The target is an mRNA interferase from Cyanobacteriota, with this sequence: MRRGEIWLYNADPTVGDEISKTRPCIIVNNDDIGTLRLKVIVPITGWNEVFAQVPWMIRIEPTAENNLSKLSTADTFQIRSVSQQRLIKQVGTVSEEIMKEISNALAIVLNIK

The starting design is a helical minibinder of 63 residues: DEIERRIRRFPSKRVREDLRFLRRQGLSEKFMYALLKLGEEDPEMFLRVLSFLVNRAKRRAAQ

Structure prediction before any mutation:
């Protein structure tokens, strides 16, 4: 499990109704930070054109390397630490360009100057 | 009109007022339809995006 990999992860169900589903996410933690039990991830969801105006939403087009089936979004506001036991399988990788965009978006979310 | 009819379907008065405010800021009809679709399909994501768009528009109007 390394930074820039896309994994399916076991997400918590939403309140009040929905069956828990696996969802794709991007591993974003520094590979040199010392625990094998926790990963920091950014969830992937579907793309909506309004997200072009939302600075923490990163558009991801399907590629051979990422194996996404449709236009997608890295939602950096929903960054979370998860047990690596929630990570089920690797489905692909994102480009270094997308990882740079995610990092810039996280700086906005976290008010890093 | 169709945009107003879809706005009226939202149960929260505050949400309806915010959508009308954004429409008055001159957003395209295409953008408004995409925003309404988000609100119908993913209400929690929609509320976060709506709040951001409204706050940004208010800051721009105050400048």
């Amino acid at each position: 499990m390394r930074r820039g990999e896309i994994w399916l992860y076991n997400a918590d169900p939403t309140v009040g109704d929905e069956i828990s589903k696996t969802r794709p996410c991007i591993i974003v933690n520094n590979d040199d930070i010392g625990t094998l039990r926790l990963k920091v991830i950014v969830p992937i969801t579907g793309w909506n054109e309004v997200f072009a105006q939302v600075p923490w939403m990163i558009r991801i087009e399907p590629t051979a390397e990422n194996n996404l089936s449709k236009l997608s979004t890295a939602d950096t506001f929903q960054i979370r630490s998860v047990s690596q036991q929630r990570l089920i399988k690797q489905v692909g990788t994102v480009s270094e360009e997308i990882m740079k965009e995610i990092s810039n978006a996280l700086a906005i979310v976290l008010n890093i100057k | 009109d169709e945009i107003e009819r879809r706005i009226r379907r939202f149960p929260s008065k505050r949400v309806r007022e915010d959508l009308r405010f954004l429409r008055r800021q001159g957003l395209s009809e295409k953008f408004m339809y995409a925003l309404l679709k988000l609100g119908e399909e993913d209400p929690e994501m929609f509320l976060r995006v709506l709040s951001f768009l409204v706050n940004r528009a208010k800051r721009r109007a105050a400048q």

The target's site comprises a helical stretch (Glu49, Val50, Phe51, Gln53), loop residues (Asn48, Val54, Pro55, Trp56, Phe77, Gln78) and strand residues (Thr45, Met57, Asp75). All structures and outcomes described here are computed predictions, unverified by experiment.

From the binder's third helix, Phe31 rests against target Val50 and Gln53, Leu35 against Val50 and Leu38 against Phe51, while Ala34 makes a backbone hydrogen bond to target Asn48. From its fourth helix, Met45 meets target Phe51 and Met57, Arg48 meets target Phe77, Val49 meets target Phe51 and Val54, and Phe52 covers target Pro55 and Trp56. Binder Arg56 hydrogen-bonds to the backbone of target Gln53. Each step edits the reference, the best binder so far, which is initially the starting design.

The interface after V49L and F52E is plausibly far less stable. In the reference, these binder positions cover target Phe51, Val54, Pro55 and Trp56, whereas the variant cannot be placed reliably. Glutamate would bring a charge onto a nonpolar surface and leucine may crowd the space that valine fills, but their effects cannot be separated.

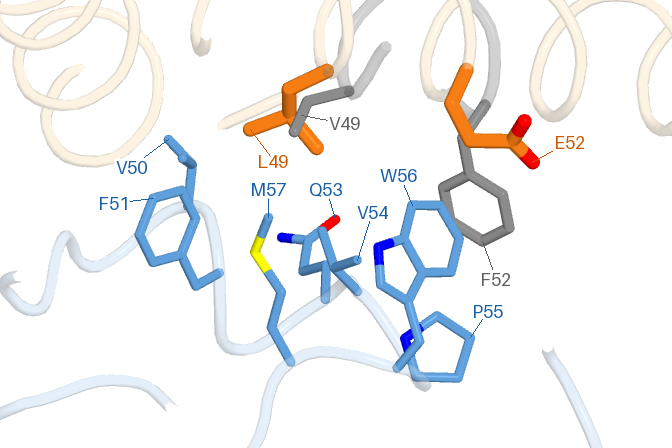
V49L and F52E beside target Phe51, Val54, Pro55 and Trp56, with old side chains in gray, new ones in orange and target residues in blue. Dashes in these pictures mark polar contacts in a single prediction; the text goes by what most predictions agree on, which may be fewer bonds.

On this prediction, A34Q, R48Y and L53K would make binding much weaker. No dependable pose remains to preserve the bond from binder Ala34 to target Asn48 or the packing of binder Arg48 on target Phe77. Binder Leu53 only grazes target Gln53, so lysine there might instead disturb the binder's own packing, although any of the edits could be responsible.

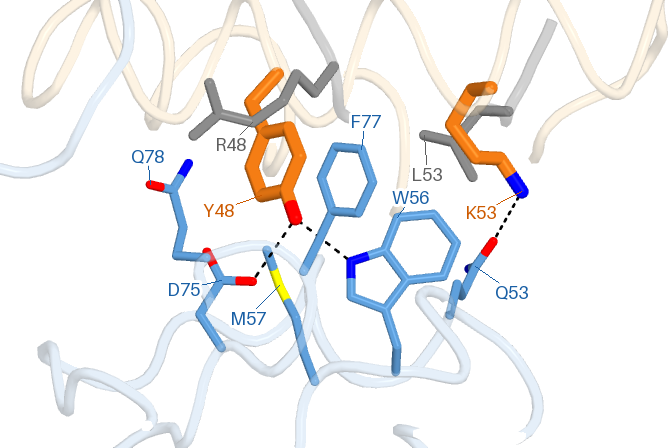
R48Y and L53K with target Gln53, Trp56, Asp75 and Phe77.

The modelled outcome of F31A, L38I and R48K is a loss of binding. Alanine scarcely reaches target Val50 and Gln53, and lysine gives up target Phe77 for glancing contact with Trp56 and Gln78. Isoleucine keeps target Phe51 and adds Asn48. Elsewhere, binder Arg56 gains a hydrogen bond to target Gln53, but binder Leu35 leaves target Val50. The thinner packing seems to outweigh the additions.

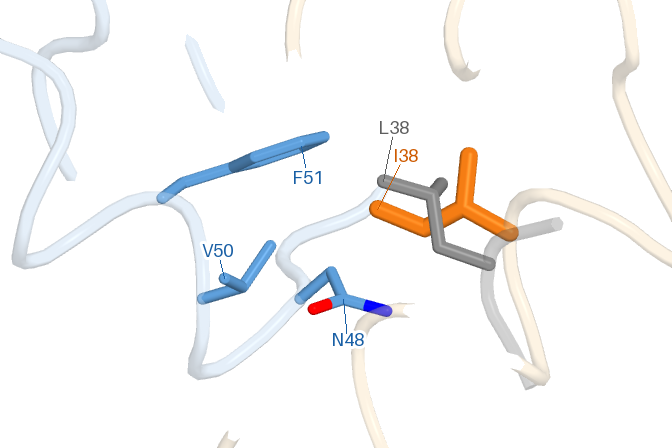
L38I beside target Asn48, Val50 and Phe51.

With F31R, F52R and L53P, binding is expected to decrease sharply relative to the reference. The aromatic rings that lie on target Val50, Gln53, Pro55 and Trp56 give way to charged side chains, and the binder's placement becomes uncertain. Proline, which lacks the backbone amide hydrogen that a helix uses, may also distort the fourth helix.

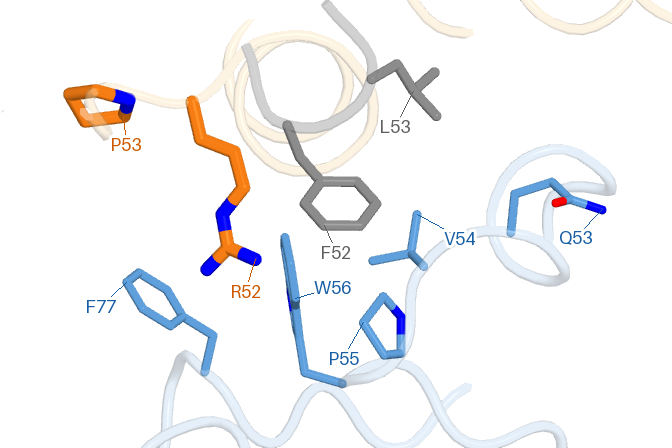
F52R and L53P, laid onto the reference pose, near target Gln53, Pro55 and Trp56.

Predicted affinity with F52Y and R56W is compromised. Tyrosine retains the packing on target Pro55 and Trp56, but tryptophan loses arginine's hydrogen bond to the backbone of target Gln53 and finds no lasting partner. That loss is the more visible explanation, though a cost from the tyrosine hydroxyl cannot be excluded.

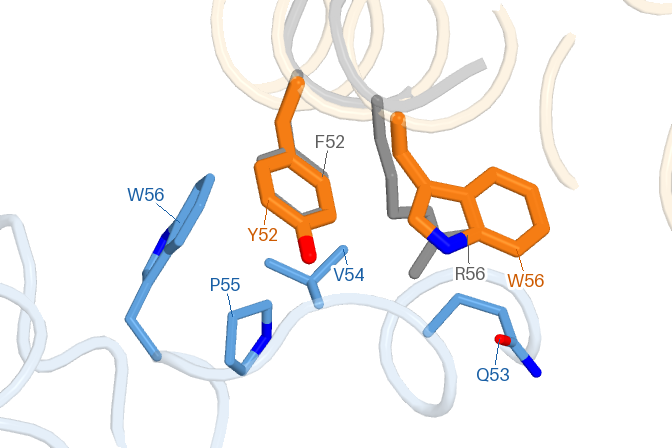
F52Y and R56W with target Gln53, Val54, Pro55 and Trp56.

After F31R and L38S, the modelled interface is less stable. Arginine still lies against target Gln53 but no longer against Val50, while serine leaves target Phe51 and merely brushes Asn48. Binder Arg56 adds a hydrogen bond to target Gln53, which apparently cannot compensate for the reduced hydrophobic cover.

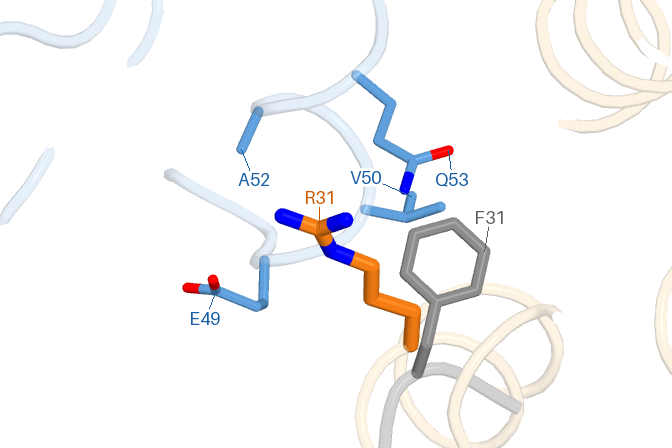
F31R beside target Glu49, Val50 and Gln53.

Together, F31L, A34I and R48K are predicted to make binding much weaker. The original residues engage target Val50, Gln53, Asn48 and Phe77, but the variant has no trustworthy pose. One possibility is that a branched isoleucine fits poorly where the binder's backbone approaches target Asn48, though this step does not isolate it.

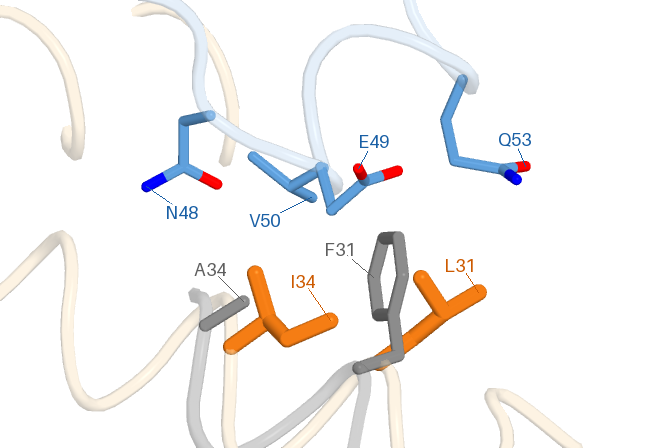
A34I and F31L with target Asn48, Glu49, Val50 and Gln53.

The computed outcome of L35W, R48A and F52M is a large loss of binding. The edits add bulk opposite target Val50, shorten the side chain that reaches target Phe77 and remove the ring over target Pro55 and Trp56. A poorer match in shape is plausible, but no credible complex emerges in which to examine it.

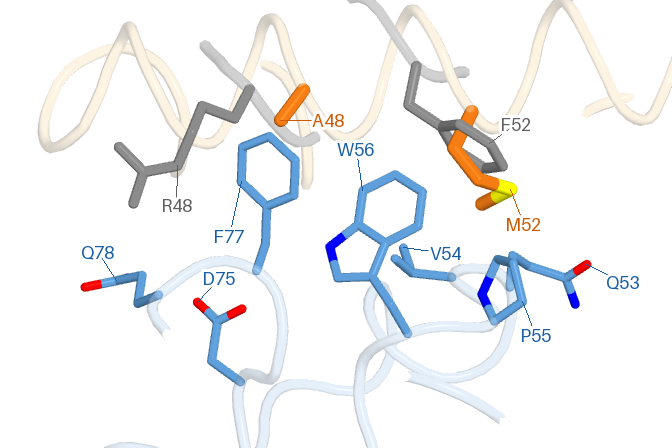
F52M and R48A near target Pro55, Trp56 and Phe77.

With L19M, binding is expected to increase, and this variant becomes the reference. Neither leucine nor methionine makes steady contact with the target from this position in the binder's second helix, so the contacts do not explain the gain. The more flexible methionine might adjust packing within the binder.

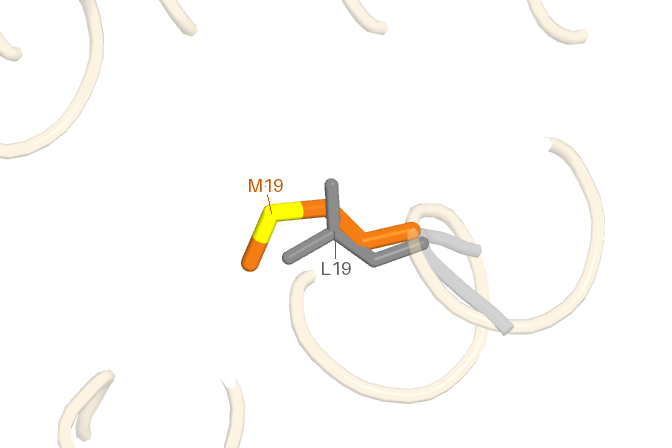
L19M, with no target residue close enough to be drawn.

Predicted affinity with K13R is essentially unaltered, and the edit is not kept. The exchange conserves a positive charge on the binder's second helix, where neither side chain engages the target.

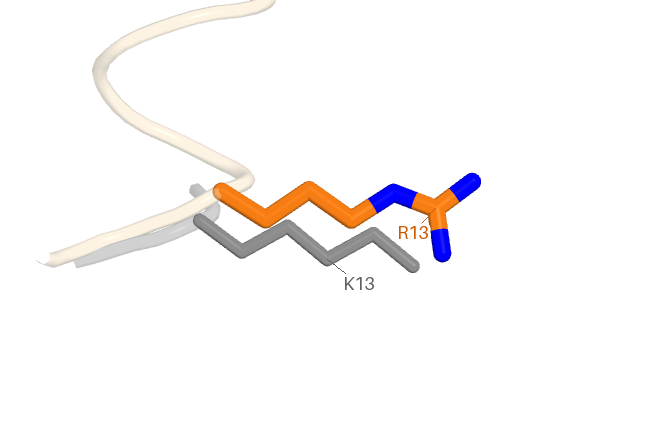
K13R, with no target residue within drawing range.

The interface after K58R is plausibly about as stable as before, so the reference stands. Although this position belongs to the binder's fourth helix, neither lysine nor arginine holds a target contact, and the charge stays the same.

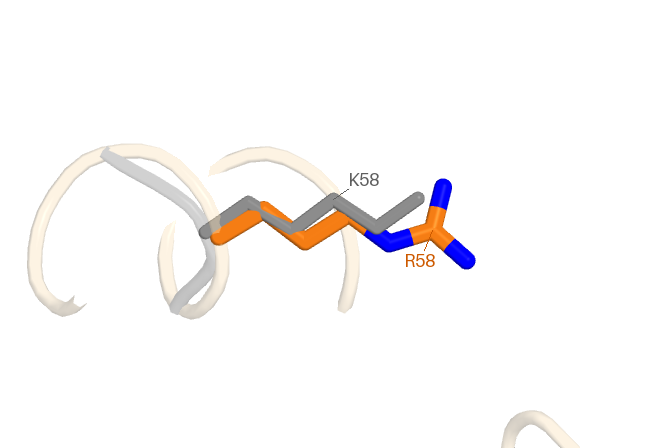
K58R, with no target residue near enough to appear.

On this prediction, V49G would make binding far weaker. Binder Val49 sits against target Phe51 and Val54, and with glycine the binder finds no well-defined position. As the edit stands alone, the loss belongs to this residue. Glycine probably costs both hydrophobic packing and helix stability.

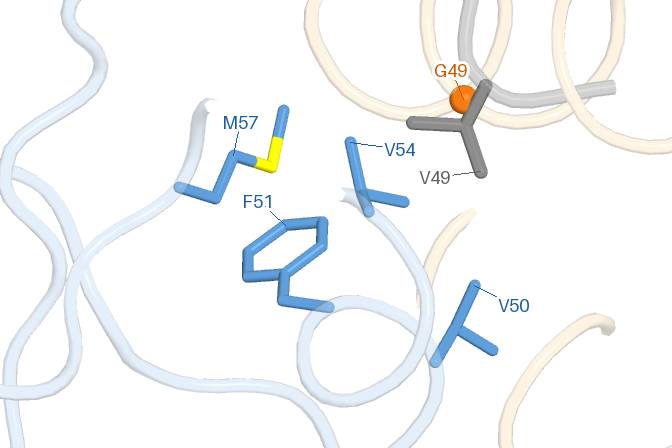
V49G beside target Val50, Phe51, Val54 and Met57.

The expected outcome of A34I and M45N is a large loss of binding. In the reference, binder Ala34 bonds to target Asn48 and binder Met45 lies on target Phe51 and Met57, but the variant's contacts cannot be assigned. Short, polar asparagine seems ill suited to that nonpolar patch, yet A34I, seen in an earlier unfavorable combination, is equally suspect.

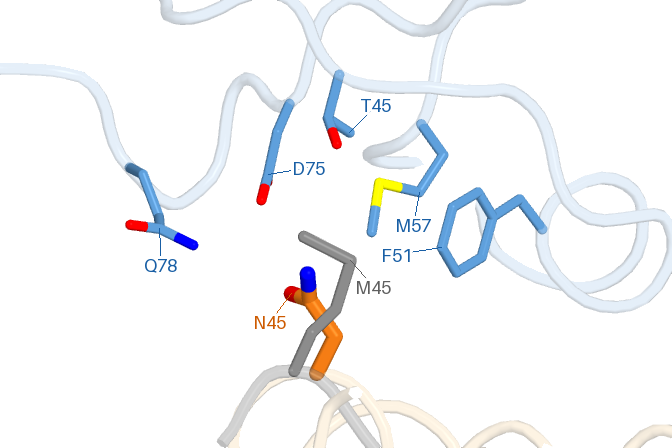
M45N with target Thr45, Phe51 and Met57.

With F31L and P43E, binding is expected to increase greatly, and both join L19M in the reference. Leucine keeps phenylalanine's contact with target Gln53 but not with Val50. Binder Val49 now reaches target Val50, and binder Phe52 extends to target Val54, suggesting that the fourth helix settles more closely. Binder position 43 has no steady target contact before or after, though replacing proline could alter that helix's geometry. Neither edit can take the credit alone, but F31L is evidently tolerated without A34I and R48K.

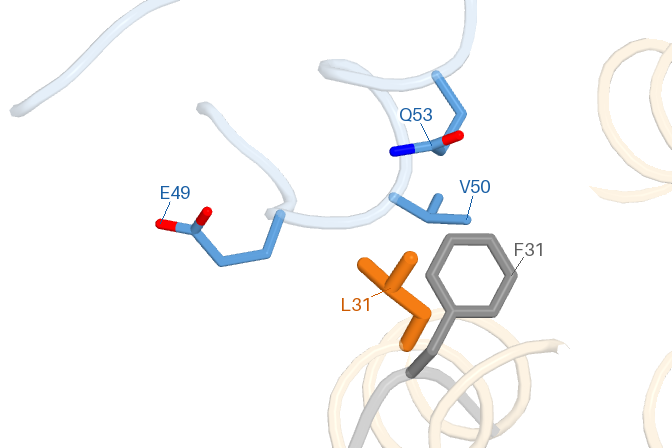
F31L beside target Glu49, Val50 and Gln53.

Predicted affinity with K13R, R48Y and N55G is improved, and all three are carried forward. Where binder Arg48 leans on target Phe77, tyrosine packs against target Trp56, Met57 and Asp75 and hydrogen-bonds to Trp56 and Asp75. A ring tipped with a hydroxyl suits this partly nonpolar, partly polar surface. Meanwhile, binder Met45 loses target Met57, and binder Val49 loses target Val50 and Val54. Tyrosine is the likeliest contributor, since binder positions 13 and 55 hold no target contact and K13R alone is neutral, but it is not isolated. Its earlier poor showing may therefore reflect A34Q, L53K or the different background.

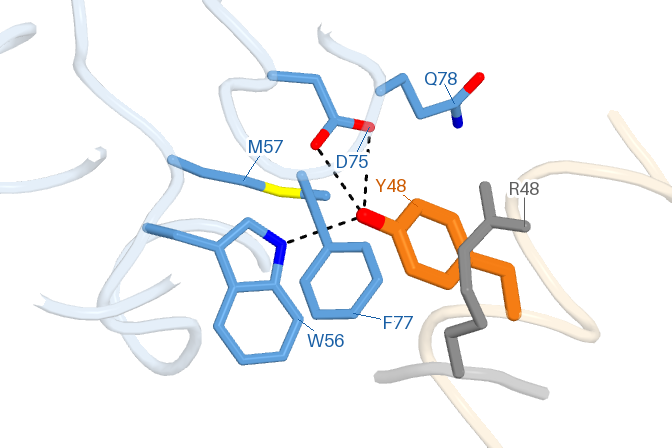
R48Y among target Trp56, Met57, Asp75 and Phe77.

After L35V and L38H, the modelled interface is far less stable. The shorter valine hardly reaches target Val50, while histidine keeps target Phe51 and adds Asn48, placing a polar ring where leucine was. Binder Ala34 loses its backbone bond to target Asn48. Binder Glu44 gains a salt bridge with target Arg23, and binder Met45 meets target Ile19 and Thr45. These additions suggest a shifted binder whose new contacts do not repay those lost by the third helix.

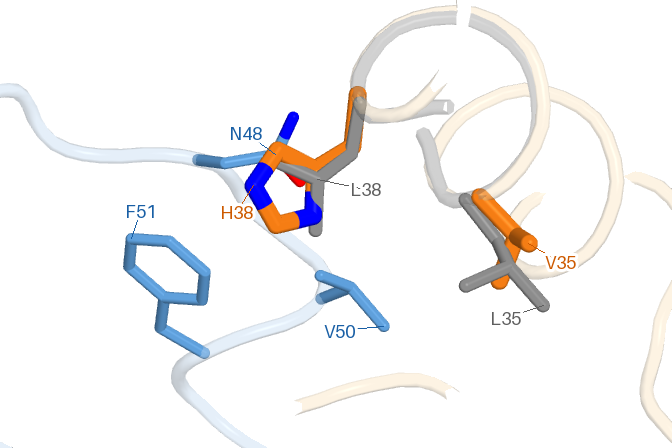
L38H and L35V with target Asn48, Val50 and Phe51.

On this prediction, E29D and L31N would leave binding about the same, and the reference is retained. Binder position 29 remains acidic and without a target partner. Asparagine lies against target Gln53 as leucine does, and binder Leu38 adds contact with target Asn48. In this background, binder position 31 apparently need not be hydrophobic.

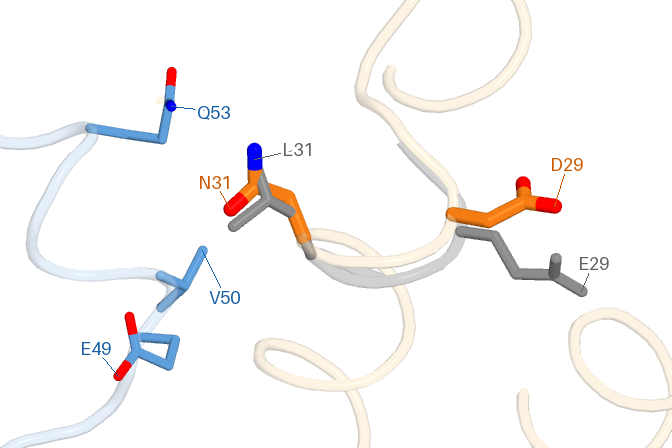
L31N and E29D with target Glu49, Val50 and Gln53.

The best design overall carries K13R, L19M, F31L, P43E, R48Y and N55G, has a confidently modelled interface, and is predicted to bind far better than the start. Its sequence is: DEIERRIRRFPSRRVREDMRFLRRQGLSEKLMYALLKLGEEDEEMFLYVLSFLVGRAKRRAAQ

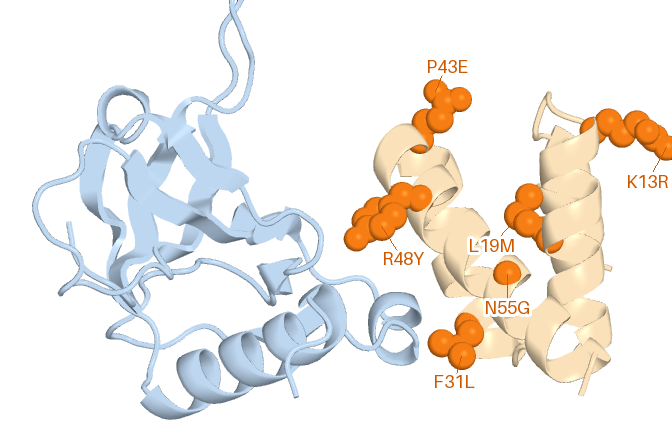
The final complex, with the target in pale blue, the binder in pale orange and side chains that differ from the start as orange spheres.

The predictions favor a binder with a hydrophobic face spanning two helices. Binder Leu35 covers target Val50, binder Leu38, Met45 and Val49 gather around target Phe51, and binder Phe52 spans target Val54, Pro55 and Trp56. Of these, only Val49 is tested by a lone edit. Polar contacts complete the face: a small alanine at binder position 34 bonds through the backbone to target Asn48 and packs against Glu49, tyrosine at 48 bonds to target Trp56 and Asp75, and arginine at 56 bonds to target Gln53. Binder position 31 accepts leucine or asparagine against target Gln53, and Met19 helps without direct contact.

The predictions disfavor glycine at binder position 49 and, with the uncertainty of combined edits, larger residues at 34, a change of size at 35, polar residues at 38 or 45, loss of the ring at 52 and loss of arginine at 56. Above all, they favor keeping target Val50, Phe51, Pro55 and Trp56 covered by well-fitting nonpolar side chains, with hydrogen bonds added around that packing.